# Tuning a nanobody against a Rhodobacterales globin

A tryptophan, the largest of the amino acids, sits on a helix near the start of our target, a globin domain-containing protein from Rhodobacterales. Around it lie small nonpolar residues and a scattering of charges. The binder is a 114-residue nanobody. Every structure here is computed, and every effect on binding reflects how a prediction model rates the interface, with nothing measured.

The target, possibly one domain of a longer protein: MPVTHEQIALIRWSFDKLKPRIQPASTFFYEELFRLRPDLRPMFRTDDIAGQGMKFMTTLEAVLDYIETPQALAERIEELGQQHRRLGVTAEMFAPMEEALIETIRDGLDGDLGADVEAAWRAAYADLQAAMIDKGDIPEG

The starting nanobody: QVQLQESGGGLVQAGGSLRLSCAASGSIVEGYLMGWYRQAPGKQREFVAISPDSGTYYAGSVKGRFTISRDNAKNTVYLQMNSLEPEDTAVYYCNVYTYAPQYWGQGTQVTVSA

A model of the two together, with the target as the first chain:
Amino acid sequence: MPVTHEQIALIRWSFDKLKPRIQPASTFFYEELFRLRPDLRPMFRTDDIAGQGMKFMTTLEAVLDYIETPQALAERIEELGQQHRRLGVTAEMFAPMEEALIETIRDGLDGDLGADVEAAWRAAYADLQAAMIDKGDIPEG
Amino acid sequence: QVQLQESGGGLVQAGGSLRLSCAASGSIVEGYLMGWYRQAPGKQREFVAISPDSGTYYAGSVKGRFTISRDNAKNTVYLQMNSLEPEDTAVYYCNVYTYAPQYWGQGTQVTVSA
């Protein structure tokens, strides 16, 4: 199902609440991912985790800023997918990354993540995941 | 372009009530969110409430006292503020999130005297 205009607005509203906390949010994301999947920790250099987390959150903001601009989104998604492929990310890893993202958003909203905001992020993530896997030629794993 | 006009602010004694209104006009796309933020003197602007079609969200400090409502036919959002406290004194800004840009009103002053 494509992401609706209201879902995009909900994502932007909730992301604006995360923005002042982007550095702690990126740290939270990776620690949550590693709690769910400790085996993924070696894929990310320890001295680079905060930088990669900031890059992840900044990239997500850029995707949201350009979601109405499909040409720009398509090029960004291909580049992002190739970056993930170079890290060794496989398609099965997107599920735990989705859950880590949702928990990051929940924390940023002080635990108050409504069902409609969660559904909006999951819908956007599903679209992003499908495009990244296709455009980045990401293996199934 | 979206224009937002707030109204309903004023001076009220603690424990009193006010009802704010915000009408949106101009080139409004479907799937937008209307809401309220506020800014007290010397503080950063803070979230108060938004009203998506599926529900409402409130800042913790106003839950149970403030009620947001929306008339989609008029592109208007309302904020019913009950049990007002001096700490609620601020300029209240109407806000519209669309999937493209975010729009802000000019603000309406609410002053709650002890």

Residues are numbered sequentially along each chain, without an antibody numbering scheme.

That tryptophan is the target's W13, and the nanobody meets it with F47 from the framework, I50 and Y57 from CDR2, and Y97 from CDR3. The site also takes in the target's helical stretch from H5 to K17, its E68, and a loop and helix spanning D112 to V117. Each mutant is built on the current lead and compared with it, beginning with the starting design.

## 1. Y97D

Y97D is disfavored by the calculation. In CDR3, Y97 lies against the target's R12 and W13 and hydrogen-bonds to its D16. The aspartate forms a salt bridge with R12 and touches the target's A9, but gives up W13 and D16. Elsewhere, the binder's L33 loses contact with the target's E6. The new charge pair apparently cannot repay the loss of a ring that offers both a broad surface and a hydroxyl.

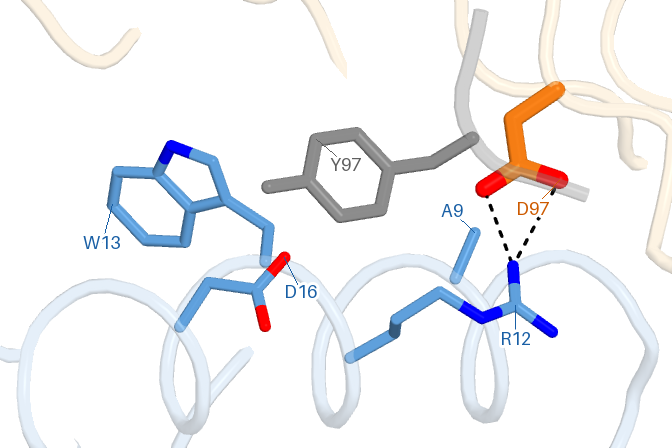
Y97D beside target A9, R12, W13 and D16, with the old side chain in gray, the new one in orange and the target's residues in blue. Only one of the repeated predictions is pictured each time, with dashes for its possible hydrogen bonds; the text goes by what most predictions agree on, which may be fewer bonds.

## 2. I50K

The calculation strongly disfavors I50K. The CDR2 isoleucine rests against the target's W13, and with lysine there the model cannot place the nanobody reliably. Lysine can pair with aromatic rings, but here it probably brings a charge into a spot better suited to plain hydrocarbon.

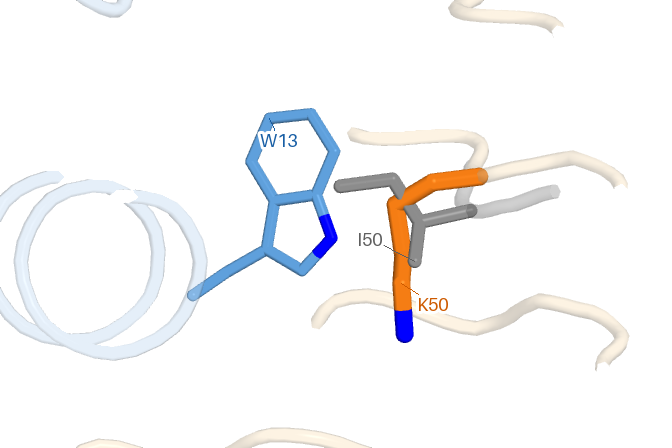
I50K next to the target's W13.

## 3. E30Y/Y57L

E30Y/Y57L is heavily disfavored. E30, in CDR1, only grazes the target's H5. Y57 does much more, touching the target's W13, G114, D116 and V117 and hydrogen-bonding to D116. The mutant has no dependable docking arrangement. Losing Y57 is the natural suspect, though this pair alone cannot separate the swaps.

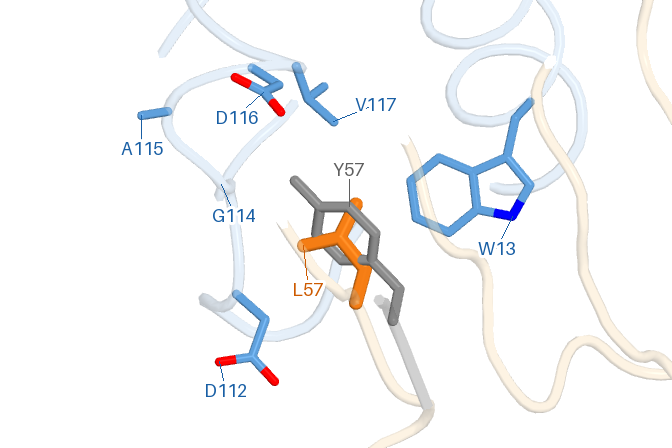
Y57L with target W13, D112 and G114 through V117.

## 4. Y57T

On its own, Y57T is also strongly disfavored, and the predicted complex becomes uncertain. Threonine keeps a hydroxyl but holds it close to the backbone. It is probably too short to reach the target's D116 while covering W13, as the tyrosine does.

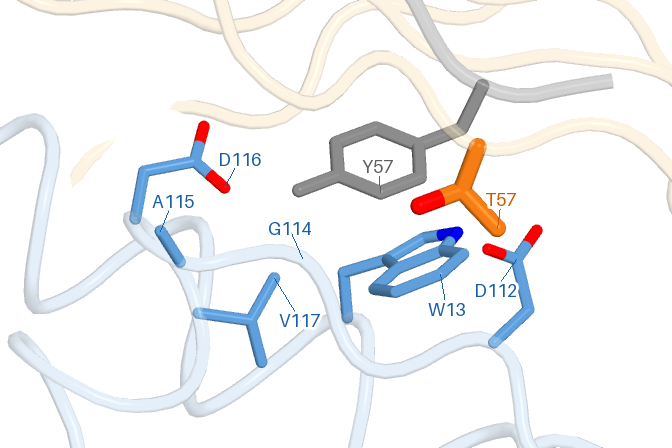
Y57T among target W13, D112 and G114 through V117.

## 5. E30N/T98L

The calculation comes down hard against E30N/T98L. Both positions are peripheral: E30 skims the target's H5, and T98 in CDR3 skims its A9. Even so, the model finds no convincing placement. The contacts do not explain so large a loss, and neither swap can be singled out.

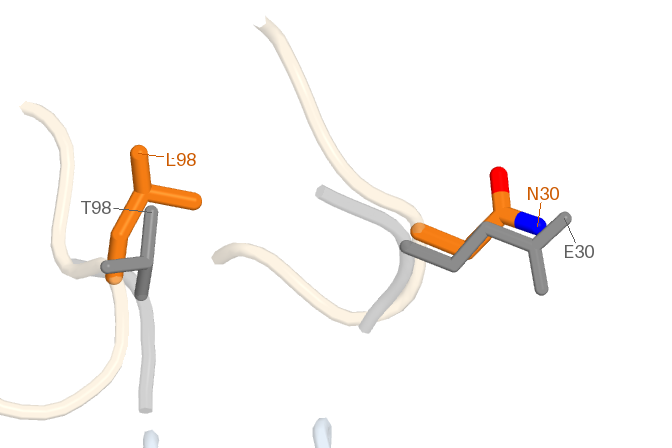
E30N and T98L, with no target residue near enough to draw.

## 6. Y57L

Y57L alone is disfavored, though less severely than with E30Y. Again the binder has no trustworthy position on the target. Leucine is hydrophobic, but lacks the flat ring that meets the target's W13 and the hydroxyl that can bond to D116. Nonpolar bulk alone seems insufficient here.

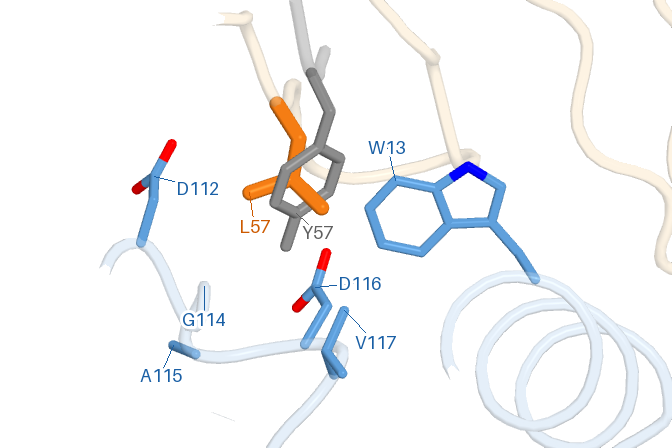
Y57L facing target W13, D112 and G114 through V117.

## 7. G31Y/I50L

The calculation disfavors G31Y/I50L. In CDR1, G31 makes a backbone-to-backbone hydrogen bond with the target's E6, whereas Y31 finds no lasting partner. The binder's neighboring Y32 now touches and hydrogen-bonds to the target's H5, while its L33 loses E6, suggesting a shifted loop. L50 keeps the contact with the target's W13, so leucine can fill that role, but the cost cannot be divided between the swaps.

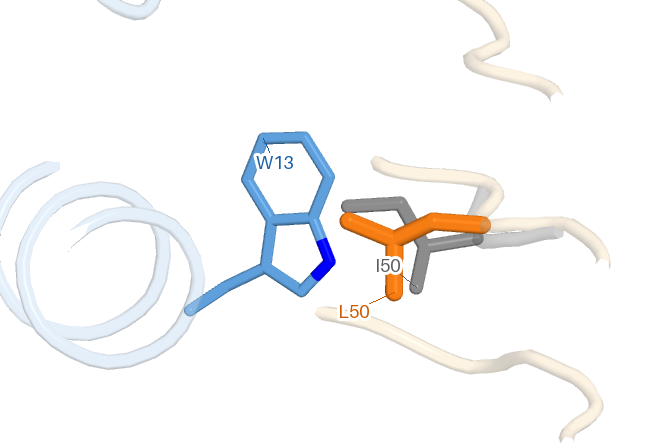
I50L alongside the target's W13.

## 8. T98N

The calculation is indifferent to T98N, and the current lead stays. The threonine's faint contact with the target's A9 disappears, as does the backbone bond between the binder's G31 and the target's E6. Neither appears to matter much.

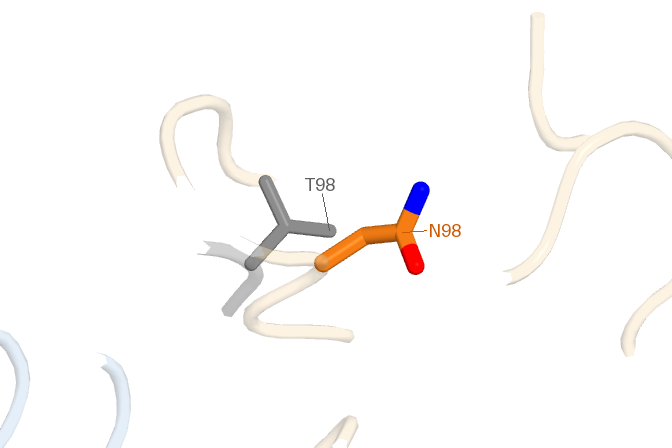
T98N, with no target residue close enough to be shown.

## 9. Y57E

Y57E is sharply disfavored, leaving no reliable model of the complex. Glutamate removes the ring from the target's W13 and would put a negative charge near its D116 and D112. Repulsion may contribute, but uncharged threonine and leucine also lose, so the missing tyrosine is the common thread.

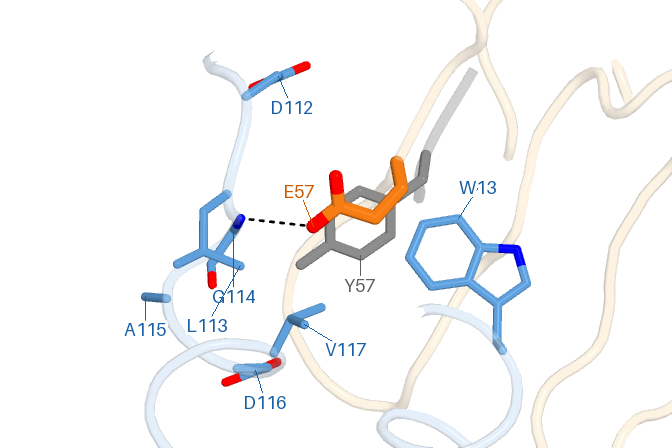
Y57E near target W13 and the stretch from D112 to V117.

## 10. L33W

The calculation strongly disfavors L33W. This CDR1 leucine nestles against the target's E6, A9 and L10, along the same helix as W13. With tryptophan, the model no longer settles on a binding position. A plausible reading is that the rigid double ring is too large for the space.

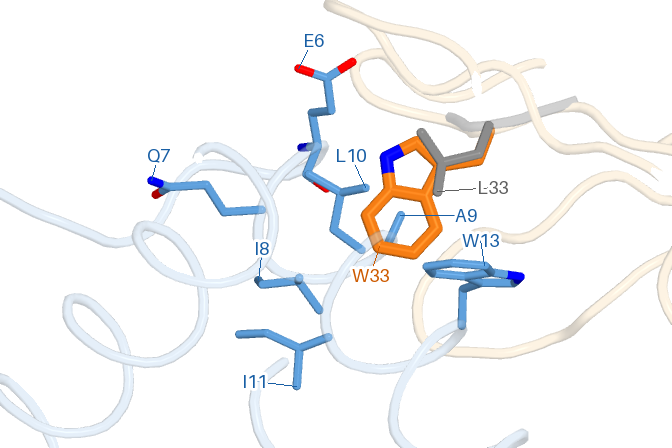
L33W, with the mutant laid onto the earlier design's pose, beside target E6 through I11 and W13.

## 11. E30S/Y99W

E30S/Y99W is disfavored. Serine brushes the target's H5 much as glutamate does. In CDR3, W99 keeps the tyrosine's contacts with the target's H5 and I8 but loses the one with E68. That is the visible difference, though the serine may share the blame.

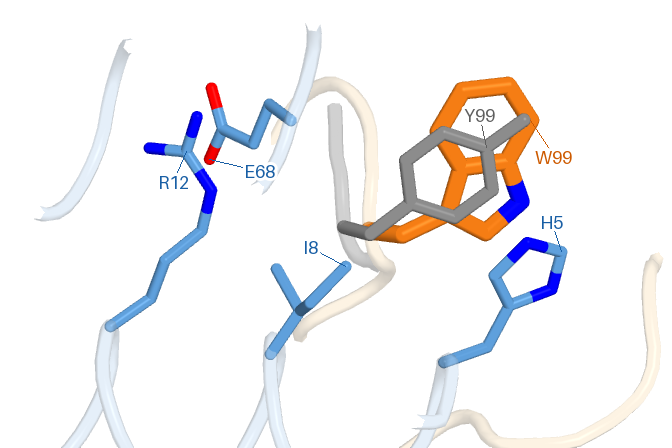
Y99W with target H5, I8, R12 and E68.

## 12. L33A/Y97D

L33A/Y97D is disfavored by a wide margin, and its placement is unresolved. Y97D alone costs less and still docks, so the alanine appears to add damage. It would leave much of the leucine's space against the target's A9 and L10 empty. Together with L33W, this suggests that position 33 suits a medium-sized side chain.

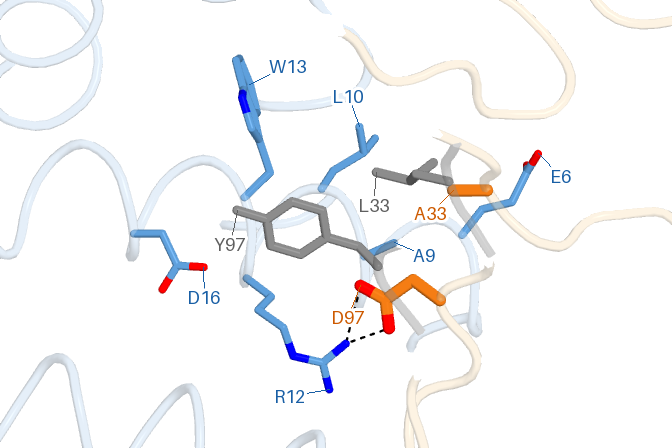
Y97D and L33A against target E6, A9, L10, R12, W13 and D16.

## 13. E30H/T98Y

The calculation disfavors E30H/T98Y. Despite their rings, the new residues make only the same glancing contacts with the target's H5 and A9. Meanwhile, the binder's S54 loses its hydrogen bond to the target's D116, and its L33 loses E6. The pair may nudge the nanobody out of position without adding useful surface.

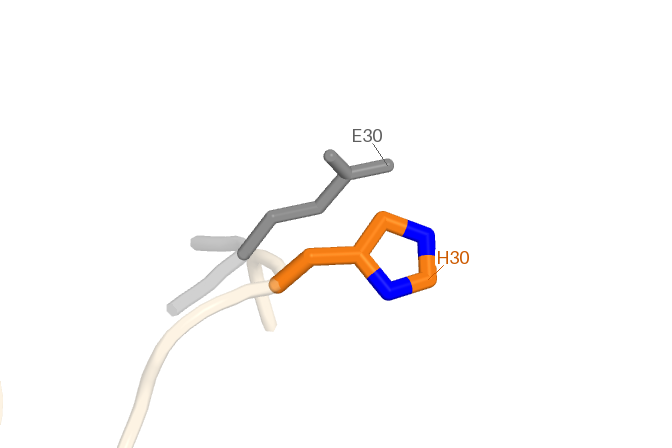
E30H, with no target residue within drawing range.

## 14. I50S

I50S is strongly disfavored, with no credible docked arrangement. Small, polar serine would leave the target's W13 poorly covered. Lysine and serine differ in size and charge, yet both lose badly, which points to a need for nonpolar bulk at position 50.

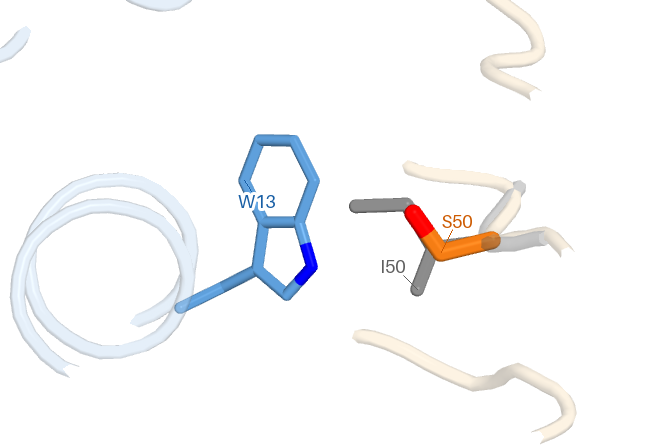
I50S beside the target's W13, with the mutant laid onto the earlier design's pose.

## 15. G55R/Y58R

G55R/Y58R is favored by the calculation and becomes the current lead. Neither CDR2 position has a steady target contact beforehand. R55 now forms a salt bridge with the target's D112 and leans on its D116, a natural match for a long, positive side chain. R58 still has no consistent partner.

The binder's L33 also gains contact with the target's W13, while both L33 and G31 let go of the target's E6. The salt bridge is the likeliest source of the gain, but neither arginine is tested alone.

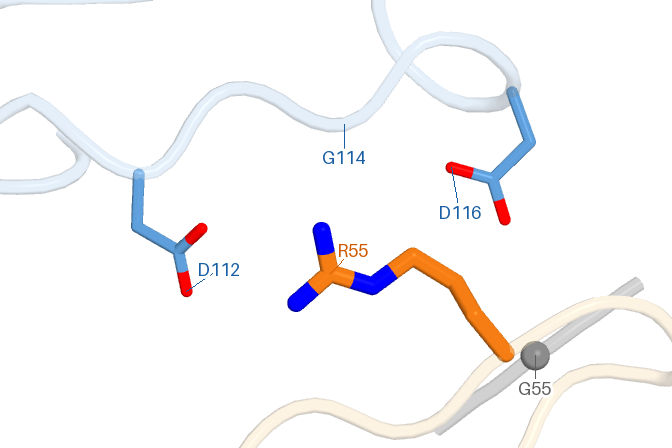
G55R with target D112, G114 and D116.

## 16. P52A

Added to the two arginines, P52A is favored and is carried forward. The CDR2 proline sits against the target's L10, while alanine only lightly touches its E6, L10 and D116. These contacts do not explain the gain. Removing proline's backbone constraint may let the loop settle more comfortably.

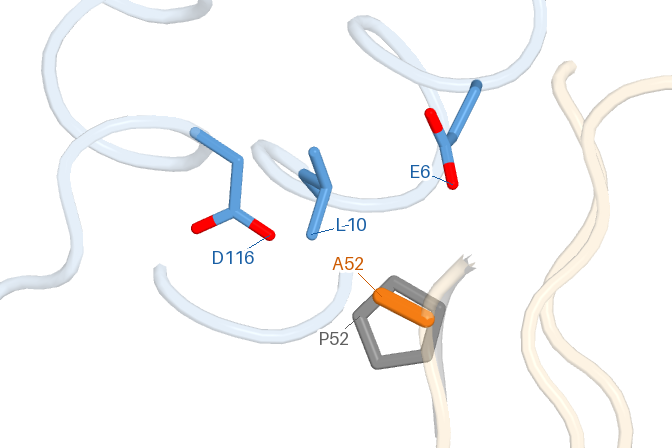
P52A near target E6, L10 and D116.

## What this target wants from a binder

The best design carries P52A/G55R/Y58R. The calculation favors it by a large margin over the start, although its predicted interface is only moderately confident.

The final nanobody: QVQLQESGGGLVQAGGSLRLSCAASGSIVEGYLMGWYRQAPGKQREFVAISADSRTYRAGSVKGRFTISRDNAKNTVYLQMNSLEPEDTAVYYCNVYTYAPQYWGQGTQVTVSA

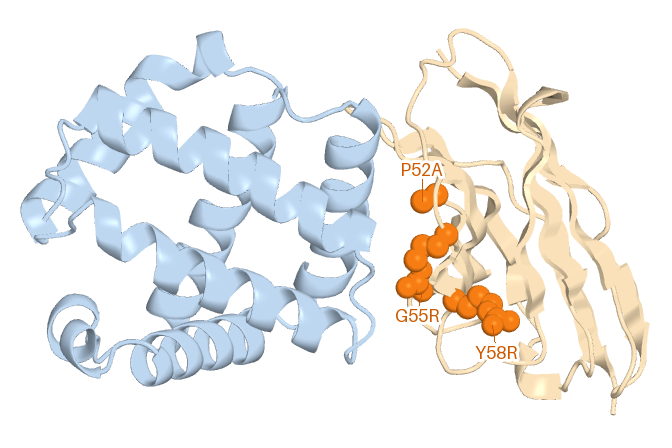
The whole final complex, with the target in pale blue, the binder in pale orange and the side chains that differ from the start as orange spheres.

The predictions favor surrounding the target's W13 with nonpolar and aromatic side chains, supplied here by the binder's L33, F47, I50, Y57 and Y97. Positions 33 and 50 suit medium-sized aliphatic residues. Positions 57 and 97 suit tyrosine, which can touch W13 while hydrogen-bonding to the target's D116 and D16, respectively. The binder's S54 and Q102 bond to those same aspartates, although they, like F47, are never varied.

At the edges, the predictions favor arginine at binder position 55, facing the target's D112, as introduced together with R58. They also prefer alanine to proline at 52 in that background, and give no reason to replace Y99 beside the target's H5 and I8.

They argue against trading Y57 or Y97 for shorter or acidic residues, placing charged or small polar residues at 50, and making 33 much larger or smaller. None of the swaps at peripheral positions 30, 31 and 98 appears in a favored mutant. The calculation does best when the cluster around the target's W13 stays intact and the surrounding CDR2 loop is tuned.